# A nanobody against a helix and strand of a Streptomyces hydrolase

This site on an alpha/beta fold hydrolase from Streptomyces poses a mixed chemical problem. A helix bearing charged and small nonpolar side chains lies beside a strand of histidines, valines and polar backbone groups. A binder has to cover the nonpolar surface while repaying each polar group for the water it displaces.

The target sequence is: MAALELSIWASLGRTAPGGELIETMVAENAVRRIAAESLLAHFPDRDAASRLREIAVPVLVVHGDQDHPEIAAIADRLVADLPDAHGVVVPAADHYLPLRSPERLVDLLLGHLA

The starting nanobody is: QVQLQESGGGLVQAGGSLRLSCAASGRTSSLYAMGWFRQAPGKEREFVAAIILRSGSTKYVDSVKGRFTISRDNSKNTVYLEMNSLKPEDTAVYYCGAIDPTIYHLRDERYYDYWGQGTQVTVSS

All structures and effects described here are a structural model's predictions, plausible but untested by experiment. Residues are numbered sequentially along each chain, not by an antibody scheme, and belong to the nanobody unless marked as the target's. Each mutant is made from the best design so far, the incumbent, and compared with it.

## CDR2 and CDR3 around the target helix

Mutant 1. What happens with leucine in place of Arg54 in CDR2 and valine in place of Leu106 in CDR3?

Result: The pair is predicted to diminish binding greatly and is dropped. In the incumbent, Arg54 rests against target Ala72 and forms a salt bridge with target Asp76, while Leu106 covers target Val79 and Ala80. The mutant cannot be placed reliably, so the lost charge, the shorter nonpolar side chain or both could be responsible.

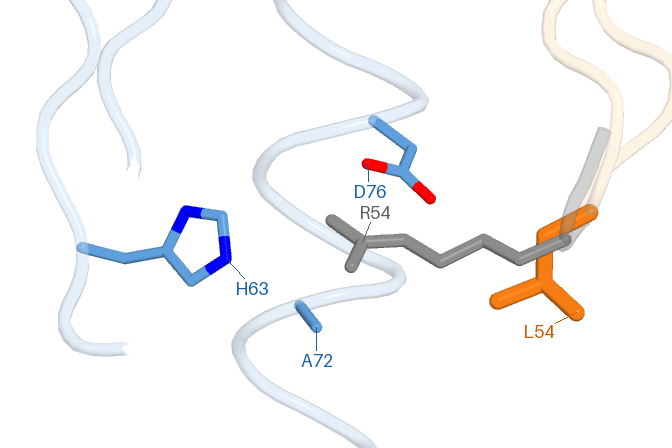
Leucine in place of Arg54 near target His63, Ala72 and Asp76, with the old side chain gray, the new one orange and target residues blue. These views use one predicted model apiece and draw its polar contacts as dashes; the text follows the consensus of the predictions, so the two can differ.

Mutant 2. How does the binder fare with alanine in place of Ser55 in CDR2 and leucine in place of Thr102 in CDR3?

Result: The mutations are predicted to be harmless but bring no advantage, so the incumbent stays. Ala55 lies against target Asp76 as serine does. Leu102 keeps the backbone hydrogen bond to target Val89 and adds packing there. Elsewhere, Tyr111 settles against target His86, while Arg54 loses its packing against target Asp76.

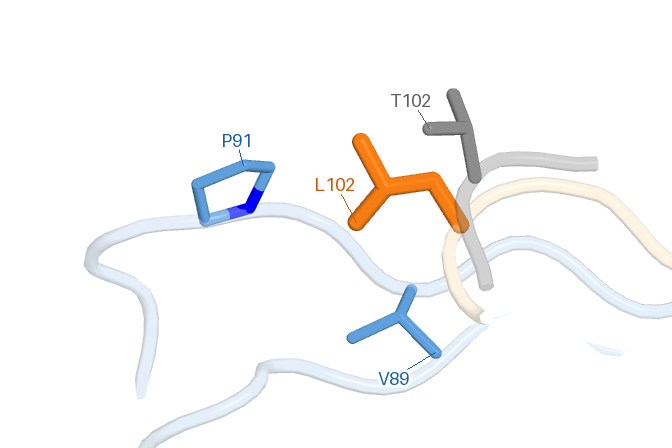
Leucine in place of Thr102, with target Val89 and Pro91.

Mutant 3. What does histidine in place of Arg54 do?

Result: It is predicted to be harmful, and arginine stays. Histidine is shorter and mostly uncharged at neutral pH, so it may not reproduce arginine's contacts with target Ala72 and Asp76. No dependable model of the complex is available to confirm this.

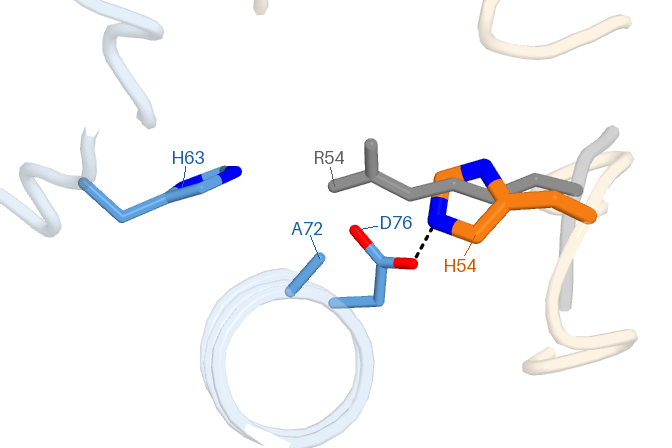
Histidine in place of Arg54, with target His63, Ala72 and Asp76.

Mutant 4. What follows from phenylalanine in place of Ile52 in CDR2 and threonine in place of Leu106?

Result: Binding is predicted to diminish sharply, and the pair is discarded. Ile52 lies against target Asp76, and Leu106 against nonpolar target Val79 and Ala80. One mutation adds bulk and the other a hydroxyl on a shorter side chain, but this mutant, whose placement is uncertain, cannot separate their effects.

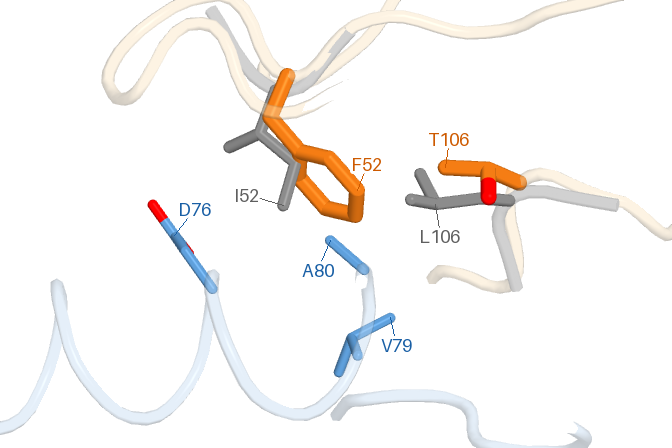
Phenylalanine in place of Ile52 and threonine in place of Leu106, with target Asp76, Val79 and Ala80.

Mutant 5. What about phenylalanine in place of both Arg54 and Ser55?

Result: This combination is predicted to be harmful and is not kept. Both original residues meet target Asp76. Two large nonpolar rings are plausibly poor neighbors for its carboxylate, although their positions cannot be established.

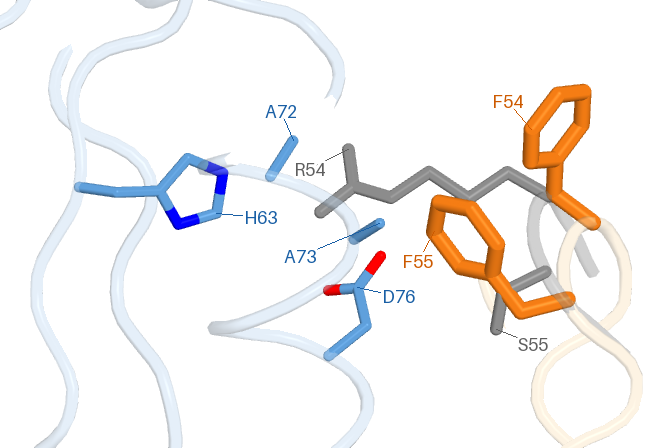
Phenylalanine in place of Arg54 and Ser55, with target His63, Ala72, Ala73 and Asp76.

Mutant 6. What is the effect of lysine in place of Leu106?

Result: Lysine is predicted to be very harmful, so leucine remains. No trustworthy bound arrangement emerges. The side chains of target Val79 and Ala80 suit leucine's hydrocarbon but offer nothing to a charge, which is probably costly to bury there.

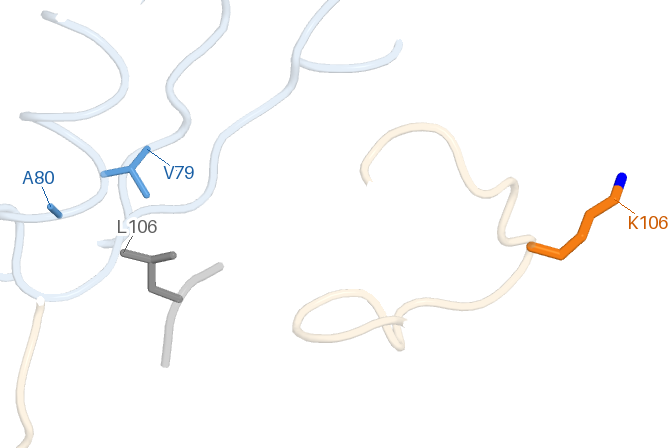
Lysine in place of Leu106, overlaid on the incumbent's pose, with target Val79 and Ala80.

Mutant 7. How does glycine in place of Ser57 in CDR2 compare?

Result: Predicted binding is essentially unchanged, and the incumbent stands. Serine only grazes target Asp76, Arg77 and Ala80, so there seems little to lose. Glycine brushes target Ala80 alone, and Leu106 gives up its packing against that residue.

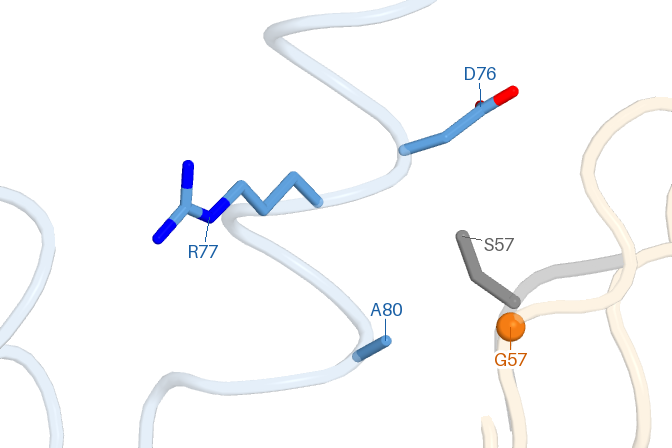
Glycine in place of Ser57, with target Asp76, Arg77 and Ala80.

## Aromatic side chains between helix and strand

Mutant 8. What happens with glycine in place of Tyr111 in CDR3?

Result: The mutation is predicted to diminish binding and is dropped. Tyr111 makes only glancing contact with target His86, and the mutant has no reliable placement, so contacts do not explain the loss. The ring may help support the loop's shape.

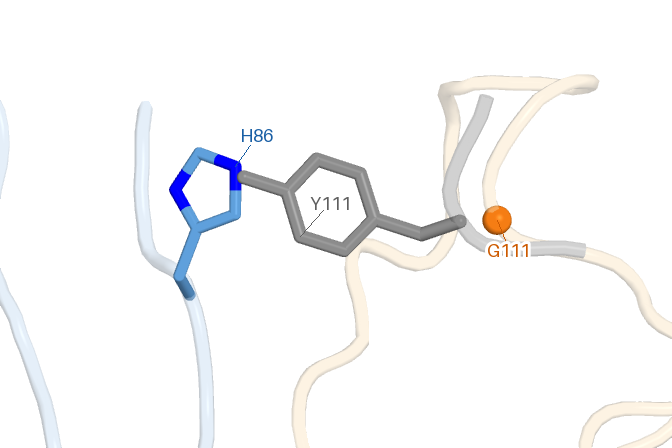
Glycine in place of Tyr111, with target His86.

Mutant 9. What does phenylalanine in place of Ile52 do by itself?

Result: It is predicted to boost binding, and this mutant becomes the incumbent. The ring keeps isoleucine's contact with target Asp76 and also reaches target Val79. Tyr32 in CDR1 gains a hydrogen bond to target His63 and packing against target Val89, and Ser55 meets target Ala73. Meanwhile Tyr104 leaves target Val79, and Arg54 loses its packing and salt bridge with target Asp76.

The broader fit apparently outweighs the salt bridge. Since mutant 4 differs from this one only by Thr106, its predicted loss points to that threonine.

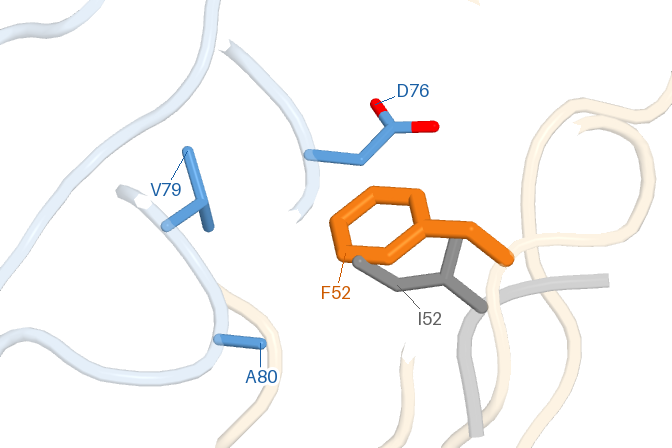
Phenylalanine in place of Ile52, with target Asp76, Val79 and Ala80.

Mutant 10. What comes of tyrosine in place of Ser55 and leucine in place of Tyr104 in CDR3?

Result: Together they are predicted to be very harmful, and neither is kept. Ser55 now fits against target Ala73 and hydrogen-bonds to target Asp76. Tyr104 lies over target Gly87 and pairs with its backbone. Tyrosine may crowd the helix, or leucine may cover glycine less well than a flat ring does, but the modelled complex is too uncertain to decide.

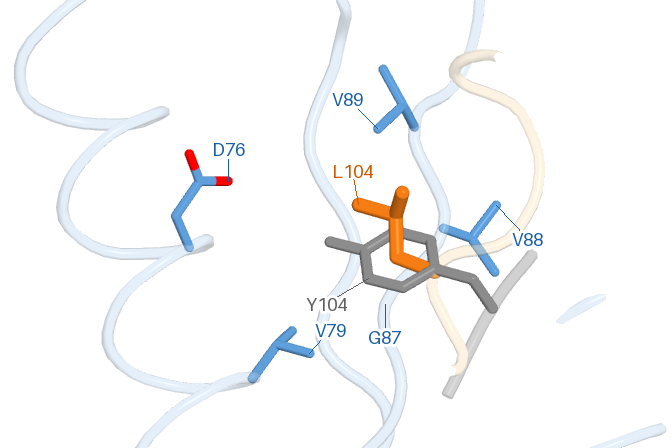
Leucine in place of Tyr104, with target Asp76, Val79, Gly87, Val88 and Val89.

Mutant 11. What about tryptophan in place of Arg54 with leucine in place of Thr102?

Result: The pair is predicted to diminish binding greatly and is set aside. Arg54 has no persistent target contact in the incumbent, Thr102 bonds to target Val89 through its backbone, and the mutant's position is unresolved, so contacts offer no explanation. Leu102 is tolerated in mutant 2, which casts suspicion on the bulky tryptophan, although the background differs.

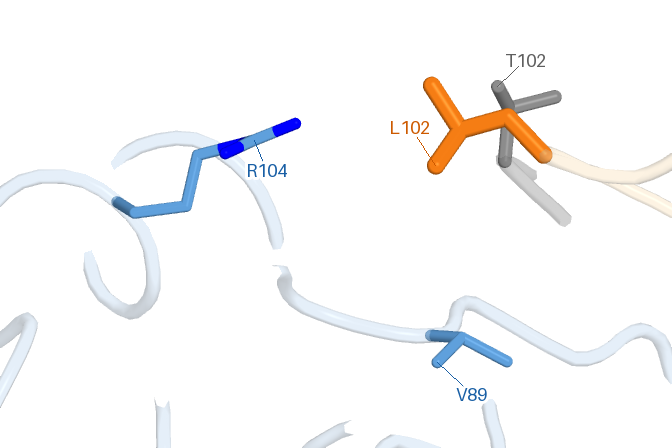
Leucine in place of Thr102, with target Val89 and Arg104.

## CDR3 along the target strand, and the neighboring loops

Mutant 12. How does histidine in place of Tyr104 fare?

Result: Histidine is predicted to be harmful, so tyrosine stays. His104 retains the packing and backbone pairing with target Gly87, adds a hydrogen bond to that backbone and touches target Val79. However, Ile103 loses target Val88, and Leu106 shifts from target Val79 to target Ala80. The local gains may cost more valuable nonpolar packing on either side.

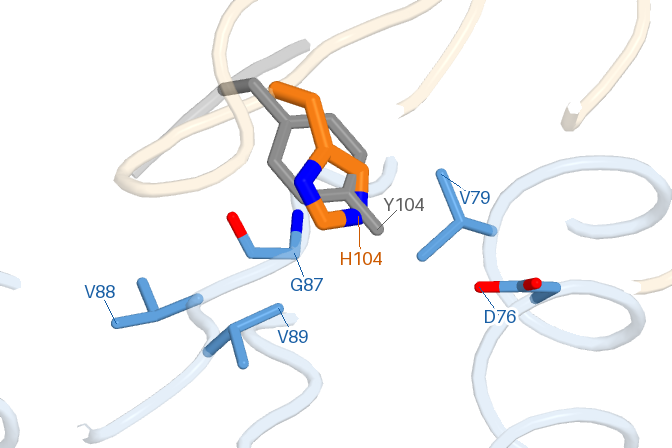
Histidine in place of Tyr104, with target Asp76, Val79, Gly87, Val88 and Val89.

Mutant 13. What happens with proline in place of Ser57 and asparagine in place of His105 in CDR3?

Result: The pair is predicted to be helpful, and both mutations join Phe52 in the incumbent. Ser57 by now rests against target Asp76, and proline extends that contact to target Arg77, perhaps also stiffening CDR2. Asn105 keeps histidine's hydrogen bond to the backbone of target Ala85 and its packing against target His86. It gives up the bond to target Asp84 and the packing against target Ala85. Neither mutation can be credited alone.

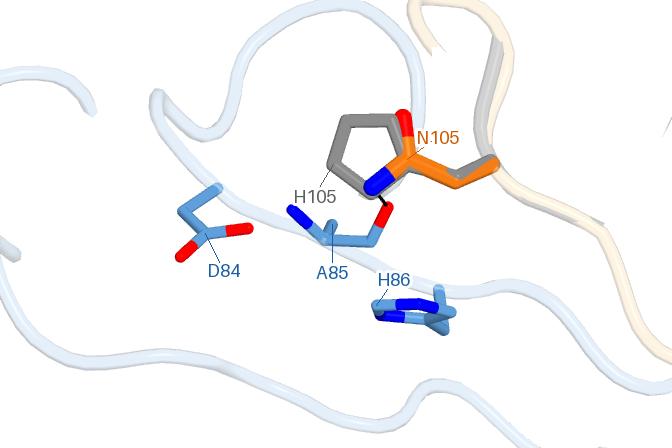
Asparagine in place of His105, with target Asp84, Ala85 and His86.

Mutant 14. What follows from proline in place of Asn105 and glutamate in place of Tyr111?

Result: Binding is predicted to diminish steeply, and the incumbent stays. Asn105 bonds to target Ala85, while Tyr111 now both packs against and hydrogen-bonds to target His86. Proline cannot donate a hydrogen bond, and glutamate trades a ring for a charge. Either could unsettle this end of the strand, though no credible bound structure shows how.

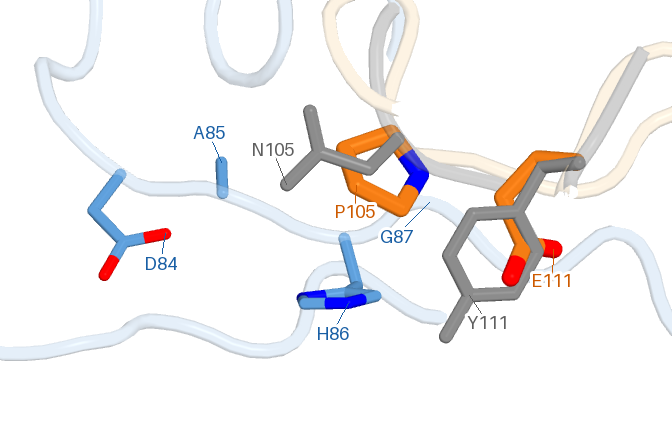
Proline in place of Asn105 and glutamate in place of Tyr111, overlaid on the incumbent's pose, with target Asp84, Ala85, His86 and Gly87.

Mutant 15. What is the effect of leucine in place of Lys59 in CDR2 and tryptophan in place of Thr102?

Result: These mutations are predicted to be harmful and are not carried forward. Lys59 hydrogen-bonds to the backbone of target Ala80 and Leu82, whereas leucine merely lies against target Ala80. Trp102 keeps the backbone bond to target Val89 and adds contact with target Val88 and Pro91. Yet Asn105 loses its bond to target Ala85, and Leu106 leaves target Val79. The added surface apparently fails to repay these losses, whichever mutation causes them.

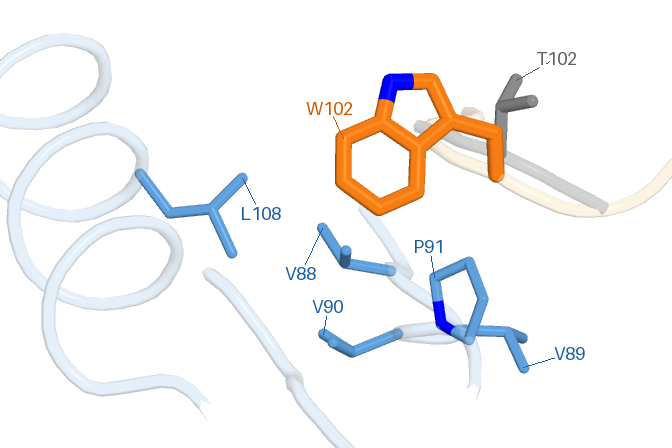
Tryptophan in place of Thr102, with target Val88, Val89, Val90, Pro91 and Leu108.

Mutant 16. What about glycine in place of both Leu31 in CDR1 and Thr102?

Result: The two glycines are predicted to boost binding and enter the incumbent. Position 31 has no lasting target contact before or after. Gly102 preserves the backbone bond to target Val89, which needs no side chain, and Tyr104 regains target Val79. Added backbone freedom may let the loops settle, but the two contributions cannot be separated.

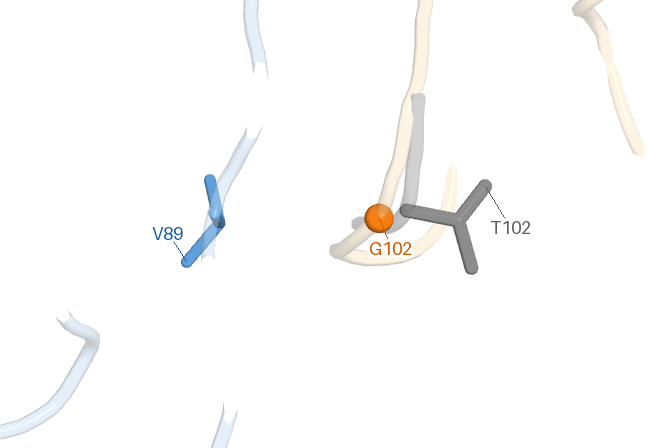
Glycine in place of Thr102, with target Val89.

Mutant 17. What does valine in place of Ile103 in CDR3 do?

Result: Valine is predicted to be harmless but no improvement, so isoleucine remains. The shorter side chain still meets target Val88 but no longer reaches target Leu108, suggesting that the latter contact matters little.

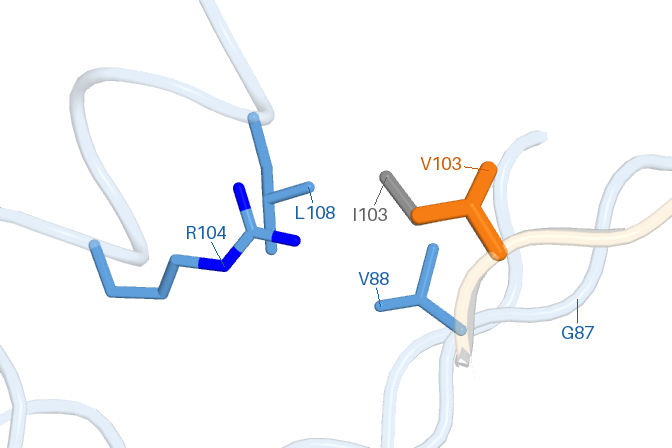
Valine in place of Ile103, with target Gly87, Val88, Arg104 and Leu108.

## The whole interface

The best design is mutant 16, which carries Gly31, Phe52, Pro57, Gly102 and Asn105. Together these mutations are predicted to boost binding greatly over the start, with moderate confidence in the modelled interface.

Its sequence is: QVQLQESGGGLVQAGGSLRLSCAASGRTSSGYAMGWFRQAPGKEREFVAAIFLRSGPTKYVDSVKGRFTISRDNSKNTVYLEMNSLKPEDTAVYYCGAIDPGIYNLRDERYYDYWGQGTQVTVSS

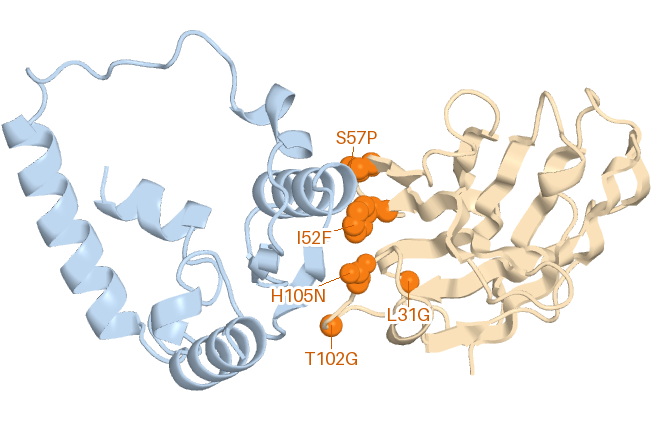
The final complex, with the target pale blue, the binder pale orange and side chains that differ from the start as orange spheres.

On the helix, the predictions favor nonpolar cover for target Val79, supplied by aromatic Phe52 and Tyr104 and aliphatic Leu106. Polar partners surround this patch: the hydroxyl-bearing Tyr32 and Ser55 bond to target Asp76, and Lys59 to the backbone of target Ala80 and Leu82. Pro57 adds compact packing, and framework Asp62 forms a salt bridge with target Arg53.

Along the strand, they favor backbone pairing from positions 102 and 104 to target Val89 and Gly87. Glycine suffices at 102, and either isoleucine at 103 or valine covers target Val88. A hydrogen-bonding residue at 105 serves target Ala85, with Tyr111 against target His86.

The predictions argue against lysine or threonine at 106, histidine at 104 and glycine at 111. They also disfavor replacing Arg54, even though its salt bridge is dispensable. Large rings at 55, leucine at 59 and proline at 105 deserve caution, though each appears only alongside another mutation.